# Nanobody Variants Against a Bacillus Group-Specific Protein: Problems and Solutions

The target is the group-specific protein from Bacillus; the sequence shown may be one domain of it.

Target sequence: MDKIVTTHVGLVNGKVHIFQMSLEEFLDKVVAADGCFREGLIRFNDILINPEHIVSVQQVSSVRTRRPSRMIE

Starting nanobody, numbered sequentially from its first residue: QVQLVESGGGLVQAGGSLRLSCAASGFTYGIPLEAWYRQAPGKEREWVAAIIVRSGNTKYADSVKGRFTISRDNAKNTVYLQMNSLKPEDTAVYYCYVISRRHYWGQGTQVTVSA

In silico complex, binder last:
């Protein structure tokens, strides 16, 4: 039974990014050693995130279920 | 244990003011972000204001800019929402929101603005 964990990041402009990582993994990338957001842009693949624009961060967990393949007759 | 204690809600006439408080305790990890959200009956919860702890920078939803002010007292670990020029459409349950190693929500405090 596989557990799928995503982190939903809400920005001030209403945009929501969904990352395939835990909340802890996301915060490790955007929070500095002093416990505050890092300055500047943080790269996630082809997306740049300005931590100053974050207004929410929520972890969402779901259980992946295997679906039967459907064969075309 | 982590606690968020909200206060300051109530009934107020349009044009009036209220100040909401959210006292945070029990946090052992840093707090990079604190915010206020609100939810009116039958509507989705919406973001209202946020403050970034390091910079002190504040952000506001367009619907409240110029009327609401978020601030933080670092010594008391308390965030405030000063709400001025209140309108009936500001009627909602207001929630304190904190990010640390995970997200935390307060229980909510009712704000009712009568015409």
């Amino acid at each position: 039974m596989d557990k799928i964990v995503t982190t939903h990041v809400g920005l001030v402009n209403g945009k929501v990014h969904i990352f395939q990582m835990s909340l802890e993994e996301f915060l490790d990338k955007v929070v500095a050693a002093d416990g505050c957001f890092r300055e500047g842009l943080i790269r996630f693949n082809d997306i740049l995130i300005n931590p100053e624009h974050i207004v929410s961060v929520q972890q969402v967990s779901s259980v992946r279920t295997r679906r039967p393949s459907r064969m075309i007759e | 244990q982590v606690q968020l204690v909200e206060s300051g809600g109530g009934l107020v006439q349009a044009g009036g003011s209220l100040r909401l408080s959210c006292a945070a305790s029990g946090f052992t990890y840093g707090i990079p972000l604190e915010a206020w959200y609100r939810q009116a009956p039958g509507k989705e919860r919406e973001w209202v204001a946020a403050i970034i702890v390091r910079s002190g920078n504040t952000k506001y939803a367009d619907s409240v800019k110029g009327r609401f002010t978020i601030s933080r007292d670092n010594a008391k670990n308390t965030v405030y929402l000063q709400m001025n020029s209140l309108k009936p459409e500001d009627t909602a349950v207001y929630y304190c929101y904190v990010i640390s190693r995970r997200h935390y929500w307060g229980q909510g405090t009712q704000v009712t603005v009568s015409a």

When this document says that a change affects binding, it means that a computer predicts so; the structures and the rankings alike are calculated, not measured.

## CDR2 and CDR3 of the starting nanobody

Problem: In CDR2 of the starting design, p.Arg54Pro replaces a long, positively charged side chain with a compact, uncharged ring. The starting model has no dependable placement on the target, so Arg54's contacts are unknown. How does the variant rank?

Solution: It ranks worse than the starting design, which remains the best design so far. The variant has no reliable placement either, so contacts cannot explain the result. Loss of the positive charge is one possible reason.

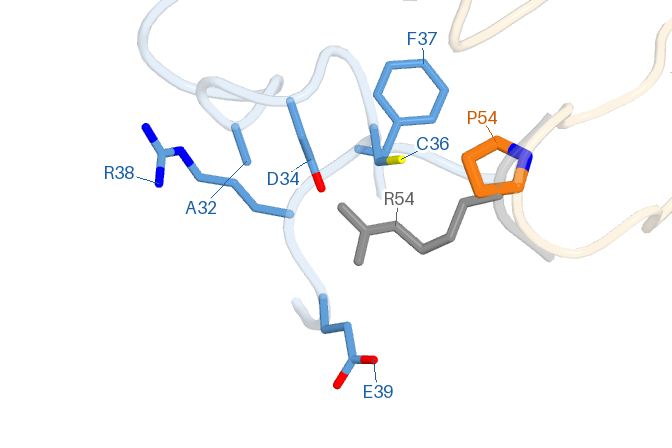
Close-up of p.Arg54Pro, with the old side chain in gray, the new one in orange and target residues, including Glu39, Phe37 and Asp34, in blue. Throughout, dashed lines are the polar contacts of just the one model drawn; the description keeps to bonds found in a majority of the models.

Problem: p.His103Asp puts an acidic side chain near the end of CDR3. What His103 touches in the starting design is again uncertain. Does the change matter?

Solution: Hardly at all: the variant ranks about level with the starting design, which is kept. Asp103 makes only slight contact with the target's Leu23 and Val57. Both are hydrophobic and offer a charged side chain little, which may be why nothing is gained.

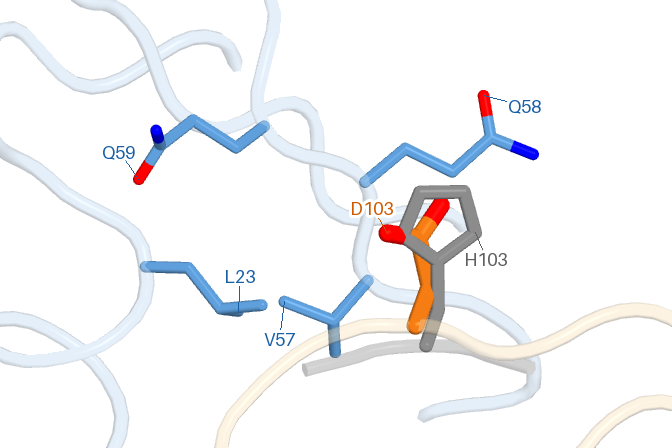
Close-up of p.His103Asp, with the target's Leu23, Val57, Gln58 and Gln59.

Problem: p.Ser100Asp, also in CDR3, exchanges a small polar side chain for a somewhat larger, negatively charged one. Ser100 has no trustworthy contacts in the starting model. What is the expected effect?

Solution: The change is expected to reduce affinity, and the starting design stays in place. With no dependable pose before or after, the model gives no contact-based reason.

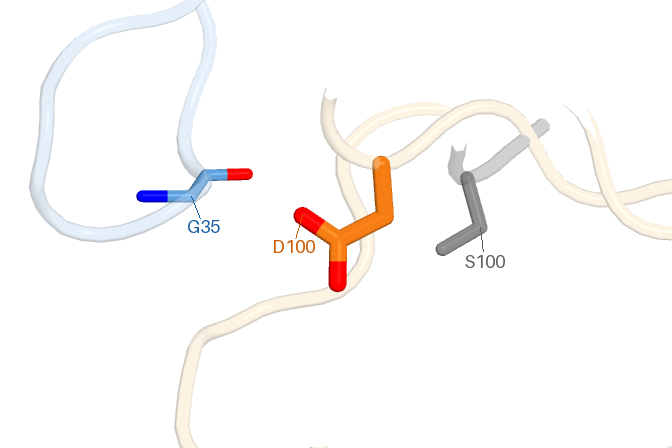
Close-up of p.Ser100Asp, with the target's Gly35.

Problem: p.Ala50Arg turns a tiny side chain at the start of CDR2 into a long, charged one. Ala50's contacts in the starting design are unresolved. Where does the variant rank?

Solution: It comes out about even, so the change is not carried forward. Arg50 has no settled placement against the target, and the contacts leave the result unexplained.

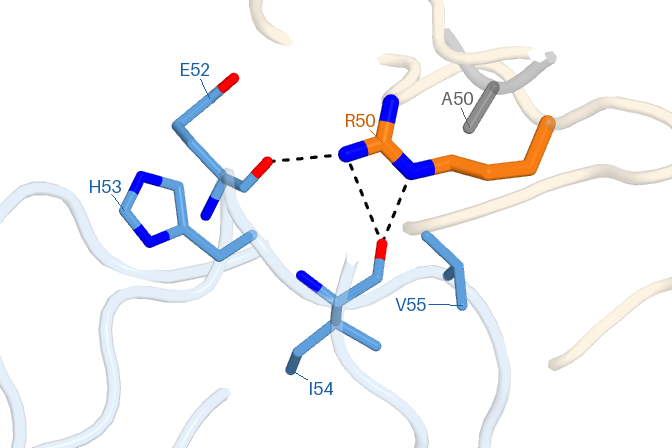
Close-up of p.Ala50Arg, with the target's Glu52, His53, Ile54 and Val55.

## CDR1, the first binding loop

Problem: p.Pro32Gly removes a rigid ring from CDR1 and leaves no side chain. The starting model does not show reliably what Pro32 touches. Does the loop benefit?

Solution: The variant ranks better and becomes the best design so far. Gly32 now lies lightly against the target's Gly35, Cys36 and Phe37. A plausible reason is that less bulk here lets the loop come close to the target.

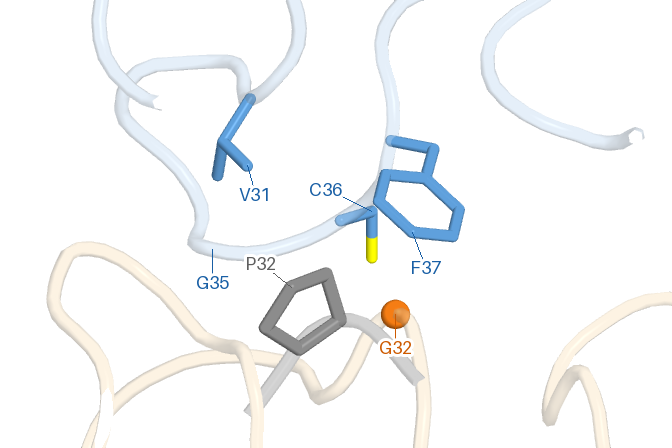
Close-up of p.Pro32Gly, with the target's Val31, Gly35, Cys36 and Phe37.

Problem: The best design so far now has Gly32, which makes only light contact with the target's Gly35, Cys36 and Phe37. p.Gly32Ala adds a single methyl group. What does so small an addition do?

Solution: It is expected to enhance affinity by a large margin, and Ala32 is carried forward. Its backbone forms a hydrogen bond with the backbone of the target's Gly35, while the residue rests firmly against Cys36 and Phe37. The methyl group probably supplies a little hydrophobic contact without demanding much space.

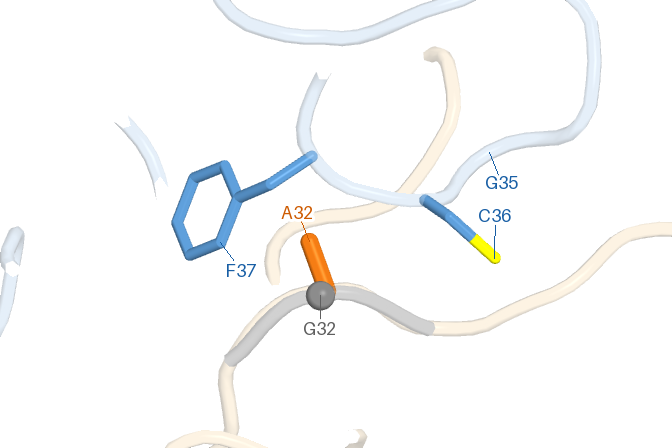
Close-up of p.Gly32Ala, with the target's Gly35, Cys36 and Phe37.

## CDR2 and CDR3 across the target

Problem: With Ala32 in place, the model shows the binder's Arg54 forming salt bridges with the target's Glu39 and Glu52 and lying against Glu52. p.Arg54Lys keeps the positive charge but changes the group that carries it. Is charge alone enough?

Solution: Apparently not, since the variant ranks worse and Arg54 is retained. Lys54 keeps the salt bridge with Glu39 and the contact with Glu52, but loses the salt bridge with Glu52. That lost pairing is the likely cost.

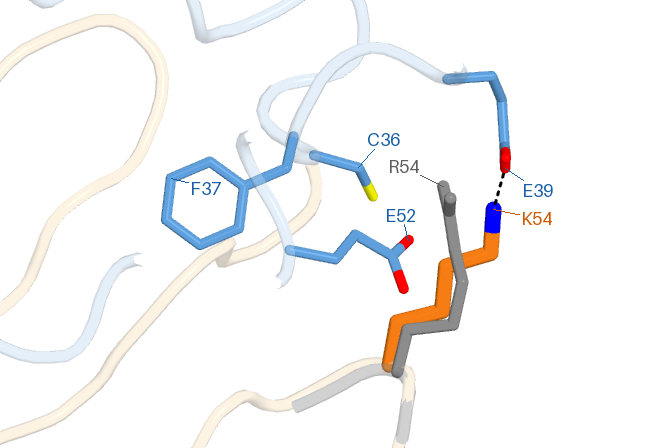
Close-up of p.Arg54Lys, with the target's Cys36, Phe37, Glu39 and Glu52.

Problem: In CDR3, Ser100 makes slight contact with the target's Val31 and Gly35. p.Ser100Tyr installs a large aromatic ring there. Does the extra surface help?

Solution: The variant ranks far worse, so Ser100 stays. The model no longer settles on a dependable pose. Tyrosine is much larger than serine, and the likeliest reading is that this spot has no room for it.

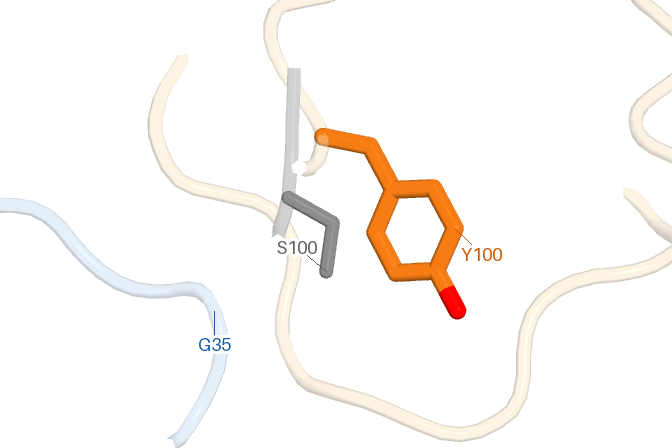
Close-up of p.Ser100Tyr, with the target's Gly35.

Problem: Next door, the side chain of Arg101 makes a hydrogen bond to the backbone of the target's Ala33 and also packs against that residue. p.Arg101Tyr trades the charged chain for an aromatic one. What becomes of the contact?

Solution: The change is expected to reduce affinity greatly, and Arg101 is kept. Tyr101 still packs against Ala33, but the hydrogen bond is gone. Its loss probably contributes, since the packing alone does not preserve the ranking.

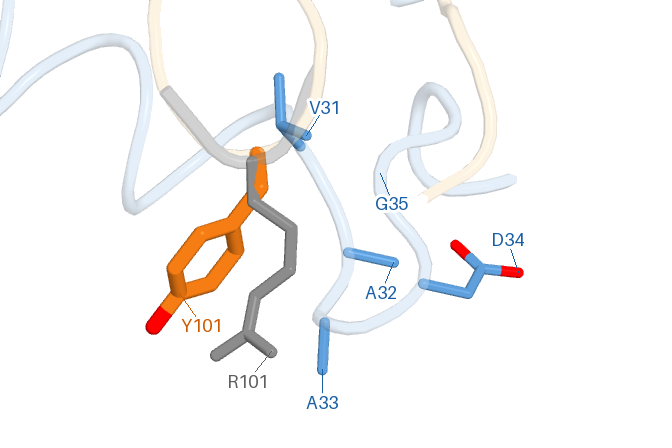
Close-up of p.Arg101Tyr, with the target's Val31, Ala32, Ala33, Asp34 and Gly35.

Problem: Asn57, late in CDR2, has no steady contact with the target. p.Asn57Val swaps its polar side chain for a hydrophobic one. Does this matter at the edge of the interface?

Solution: The variant ranks better and becomes the best design so far, now carrying Ala32 and Val57. Val57 lightly touches the target's Val12. Two hydrophobic side chains suit each other, which may account for the gain, though the contact is slight.

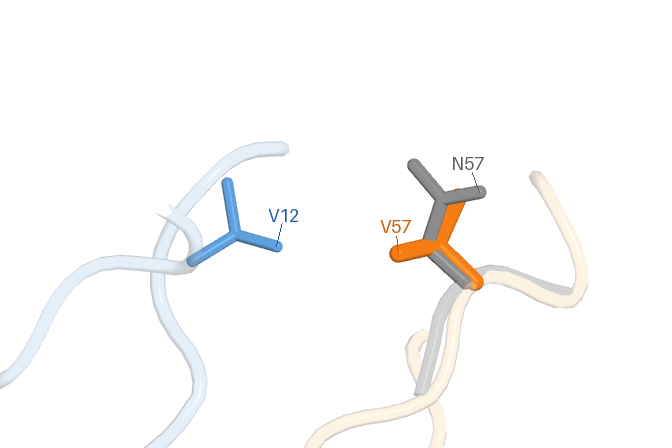
Close-up of p.Asn57Val, with the target's Val12.

Problem: The binder's Ile52, in CDR2, packs against the target's Phe37, Glu52, His53 and Val55. p.Ile52Arg replaces this hydrophobic side chain with a charged one that could pair with Glu52. Is that a good exchange?

Solution: No: the variant ranks far worse, and Ile52 is retained. Arg52 does gain a salt bridge with Glu52 and side-chain hydrogen bonds to the backbone of Glu52, His53 and Ile54. It gives up Phe37 and Val55, however, and the neighboring Arg54 no longer packs against Glu52. The lost hydrophobic contact likely outweighs the new polar ones.

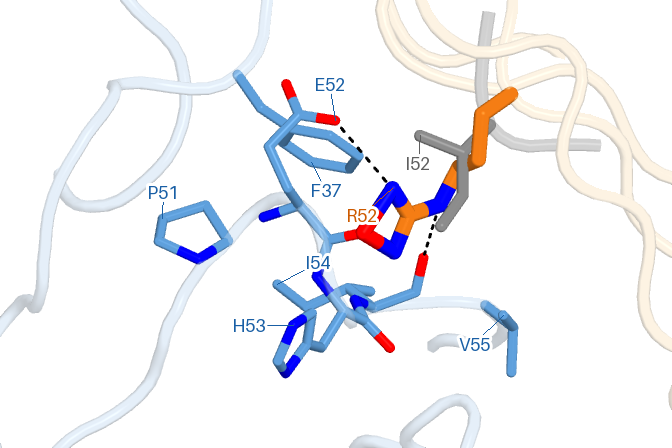
Close-up of p.Ile52Arg, with the target's Phe37, Pro51, Glu52, His53, Ile54 and Val55.

## CDR1 beside the target's Asp34

Problem: Tyr29, in CDR1, packs against the target's Asp34. p.Tyr29Leu keeps a hydrophobic side chain but removes the aromatic ring and its hydroxyl. Can leucine stand in?

Solution: It is expected to reduce affinity sharply, so Tyr29 stays. Leu29 has no steady contact with the target, and elsewhere the binder's Lys59 loses its hydrogen bond to the backbone of Val12. Leucine, smaller and without a polar group, seems a poor substitute beside Asp34.

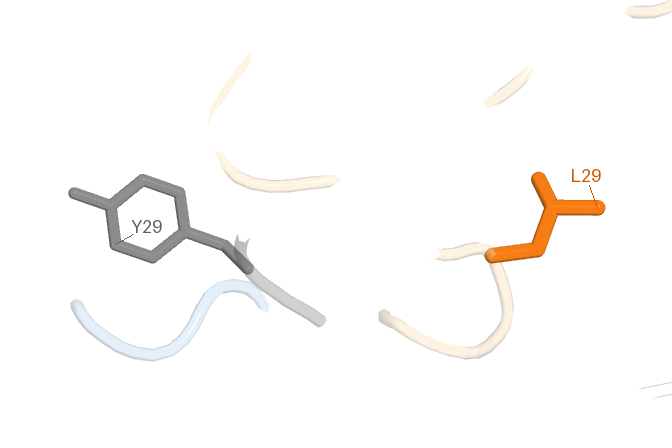
Close-up of p.Tyr29Leu, with the old binder laid onto the new pose and no target residue close enough to be drawn.

Problem: The neighboring Gly30 forms a backbone-to-backbone hydrogen bond with the target's Asp34. p.Gly30Asn adds a polar side chain at this point. Does it earn its place?

Solution: The ranking is essentially unchanged, and Gly30 is kept. Asn30 preserves the original bond, adds a side-chain hydrogen bond to the backbone of Asp34, and packs against Gly35 and Cys36. Meanwhile Ala32 loses its backbone hydrogen bond with Gly35. The gains and the loss may roughly cancel.

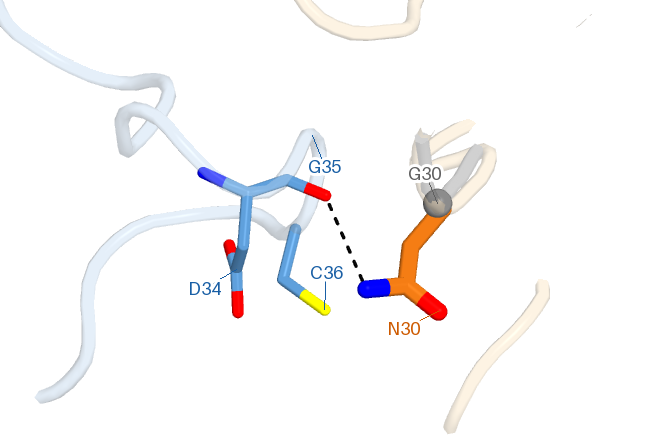
Close-up of p.Gly30Asn, with the target's Asp34, Gly35 and Cys36.

## CDR3 beside Gly35 and Val57

Problem: Ser100 still only grazes the target's Val31 and Gly35. p.Ser100Thr keeps the hydroxyl and adds one methyl group. Is so modest a change tolerated?

Solution: The variant ranks worse, leaving the best design so far as it was. Thr100 makes the same light contacts with Val31 and Gly35, so the contacts do not explain the drop. The added bulk is a possible cause.

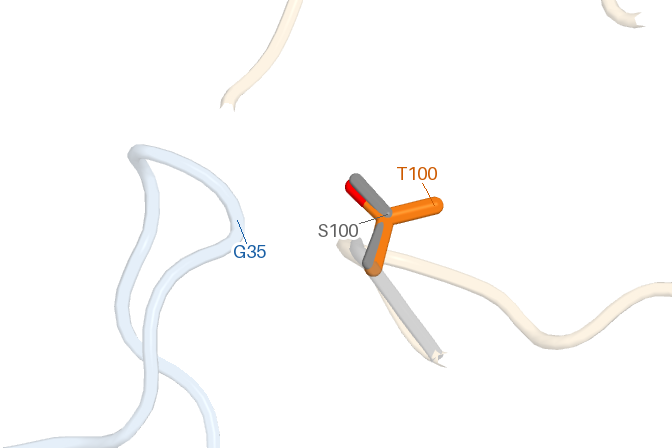
Close-up of p.Ser100Thr, with the target's Gly35.

Problem: Tyr97, at the start of CDR3, packs against the target's Val57. p.Tyr97Met substitutes a flexible hydrophobic chain for the aromatic ring. Does the contact survive?

Solution: Only faintly, and the variant ranks worse, so Tyr97 remains. Met97 just brushes Val57, while the binder's His103 no longer packs against Leu27. The broad aromatic ring probably covers Val57 better than methionine does.

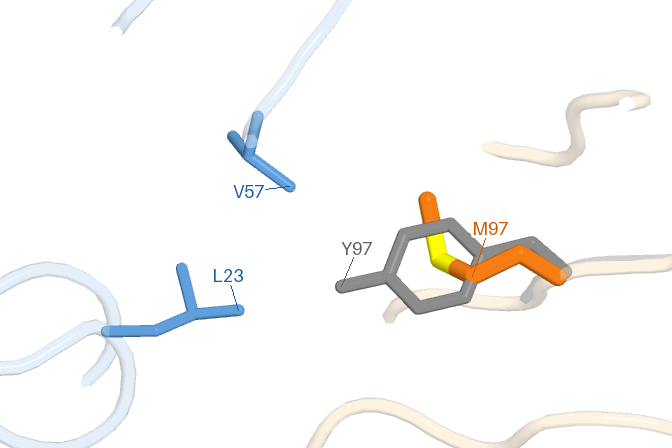
Close-up of p.Tyr97Met, with the target's Leu23 and Val57.

## The three loops around Gly35 and Phe37

Problem: Ala32 holds a backbone-to-backbone hydrogen bond with the target's Gly35 and packs against Cys36 and Phe37. p.Ala32Leu offers a larger hydrophobic side chain. Is more better?

Solution: The change is expected to reduce affinity by a large margin, and Ala32 stays. The model loses its dependable pose, so no new contacts can be trusted. Leucine is probably too bulky for a place that alanine fills well.

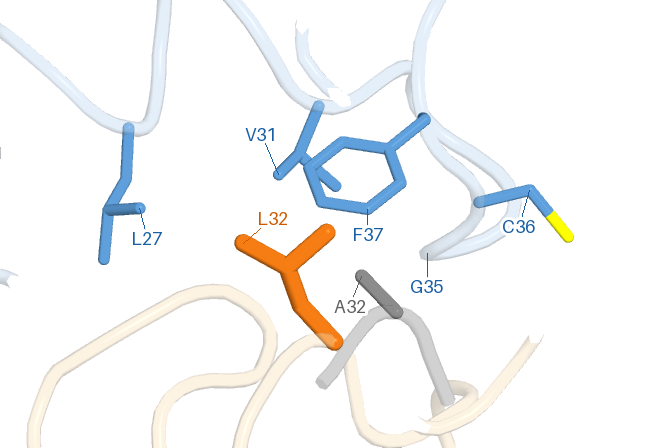
Close-up of p.Ala32Leu, with the target's Leu27, Val31, Gly35, Cys36 and Phe37.

Problem: In the best design so far, Arg54 forms a salt bridge with the target's Glu52, packs against it, and makes a side-chain hydrogen bond to the backbone of Phe37. p.Arg54Ile replaces all this with an uncharged, hydrophobic side chain. What follows?

Solution: The variant ranks far worse, and Arg54 is retained. Ile54 has no steady contact with the target. It can neither pair with an acidic residue nor form side-chain hydrogen bonds, which likely explains much of the fall.

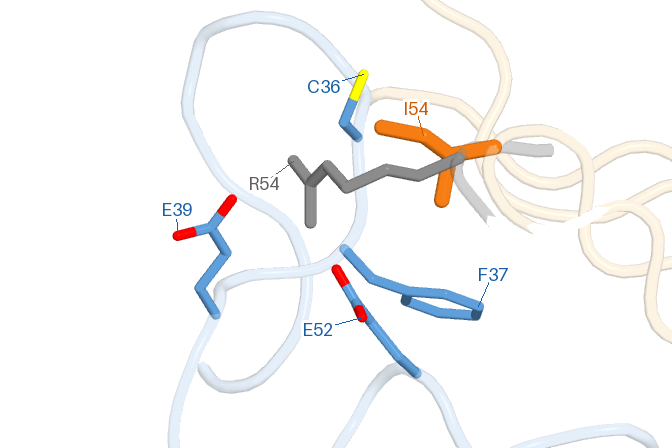
Close-up of p.Arg54Ile, with the target's Cys36, Phe37, Glu39 and Glu52.

Problem: p.Ser100Asn exchanges Ser100, with its light touch on the target's Val31 and Gly35, for a larger polar, uncharged residue. Can it use the space?

Solution: It ranks far worse, so Ser100 is kept. Asn100 packs more closely on Gly35, yet Arg101 loses its hydrogen bond to the backbone of Ala33. The larger side chain may disturb its neighbor, at a cost the added contact does not repay.

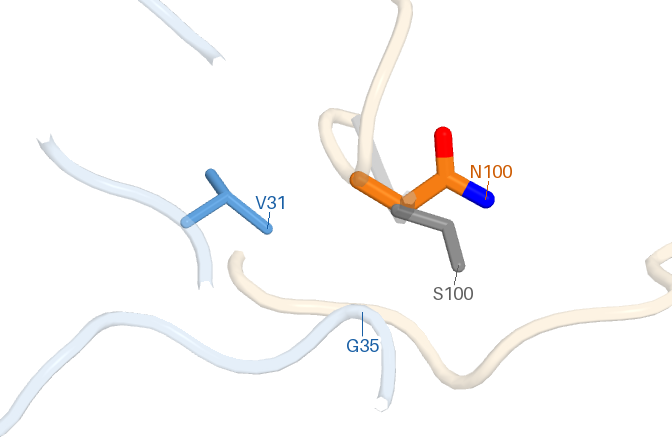
Close-up of p.Ser100Asn, with the target's Val31 and Gly35.

## The overall best design

The best design overall is p.Pro32Ala/p.Asn57Val relative to the start, with position 32 having passed through glycine. It ranks far better than the starting design, and its modelled interface is confident.

Final nanobody sequence: QVQLVESGGGLVQAGGSLRLSCAASGFTYGIALEAWYRQAPGKEREWVAAIIVRSGVTKYADSVKGRFTISRDNAKNTVYLQMNSLKPEDTAVYYCYVISRRHYWGQGTQVTVSA

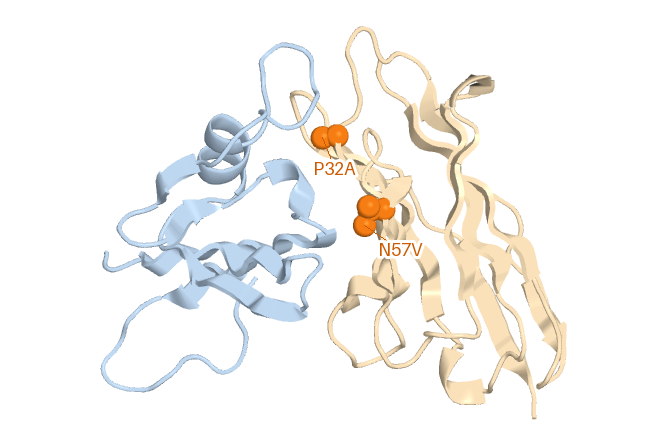
The whole final complex, with the target in pale blue, the binder in pale orange and the side chains that differ from the start as orange spheres.

## What this target wants from a binder

The predictions favor a close fit along the target's loop from Ala33 to Phe37. At binder position 32, alanine ranks best: proline and glycine rank lower, and leucine appears too large. Position 100 favors serine, as each of the four larger replacements ranks worse, though the contacts do not always show why.

Charge helps where it has a partner. Arginine is favored at 54, facing Glu52 and the backbone of Phe37; lysine, proline and isoleucine all rank lower. Arginine at 101 also appears valuable for its hydrogen bond to Ala33, though only tyrosine was tried instead.

Hydrophobic and aromatic side chains suit other places. Isoleucine at 52 covers Phe37 and Val55, and an arginine there ranks far worse despite new polar contacts. Tyrosine is favored at 29 beside Asp34 and at 97 against Val57, while valine at 57 gains from a light touch on Val12. Each of these rests on a single comparison.

Position 30 appears tolerant, since asparagine ranks level with glycine. Changes at 50 and 103 were also neutral, but only in the starting design, whose pose was unreliable, so they say little about the final interface. There, Leu33, Trp47 and Ile99 add further hydrophobic contact in the model, though no replacement tests them.

The predictions therefore advise against bulk at 32 and 100, against losing the arginines at 54 and 101, and against placing charge where Ile52 sits. Whether any of these designs truly binds remains unknown.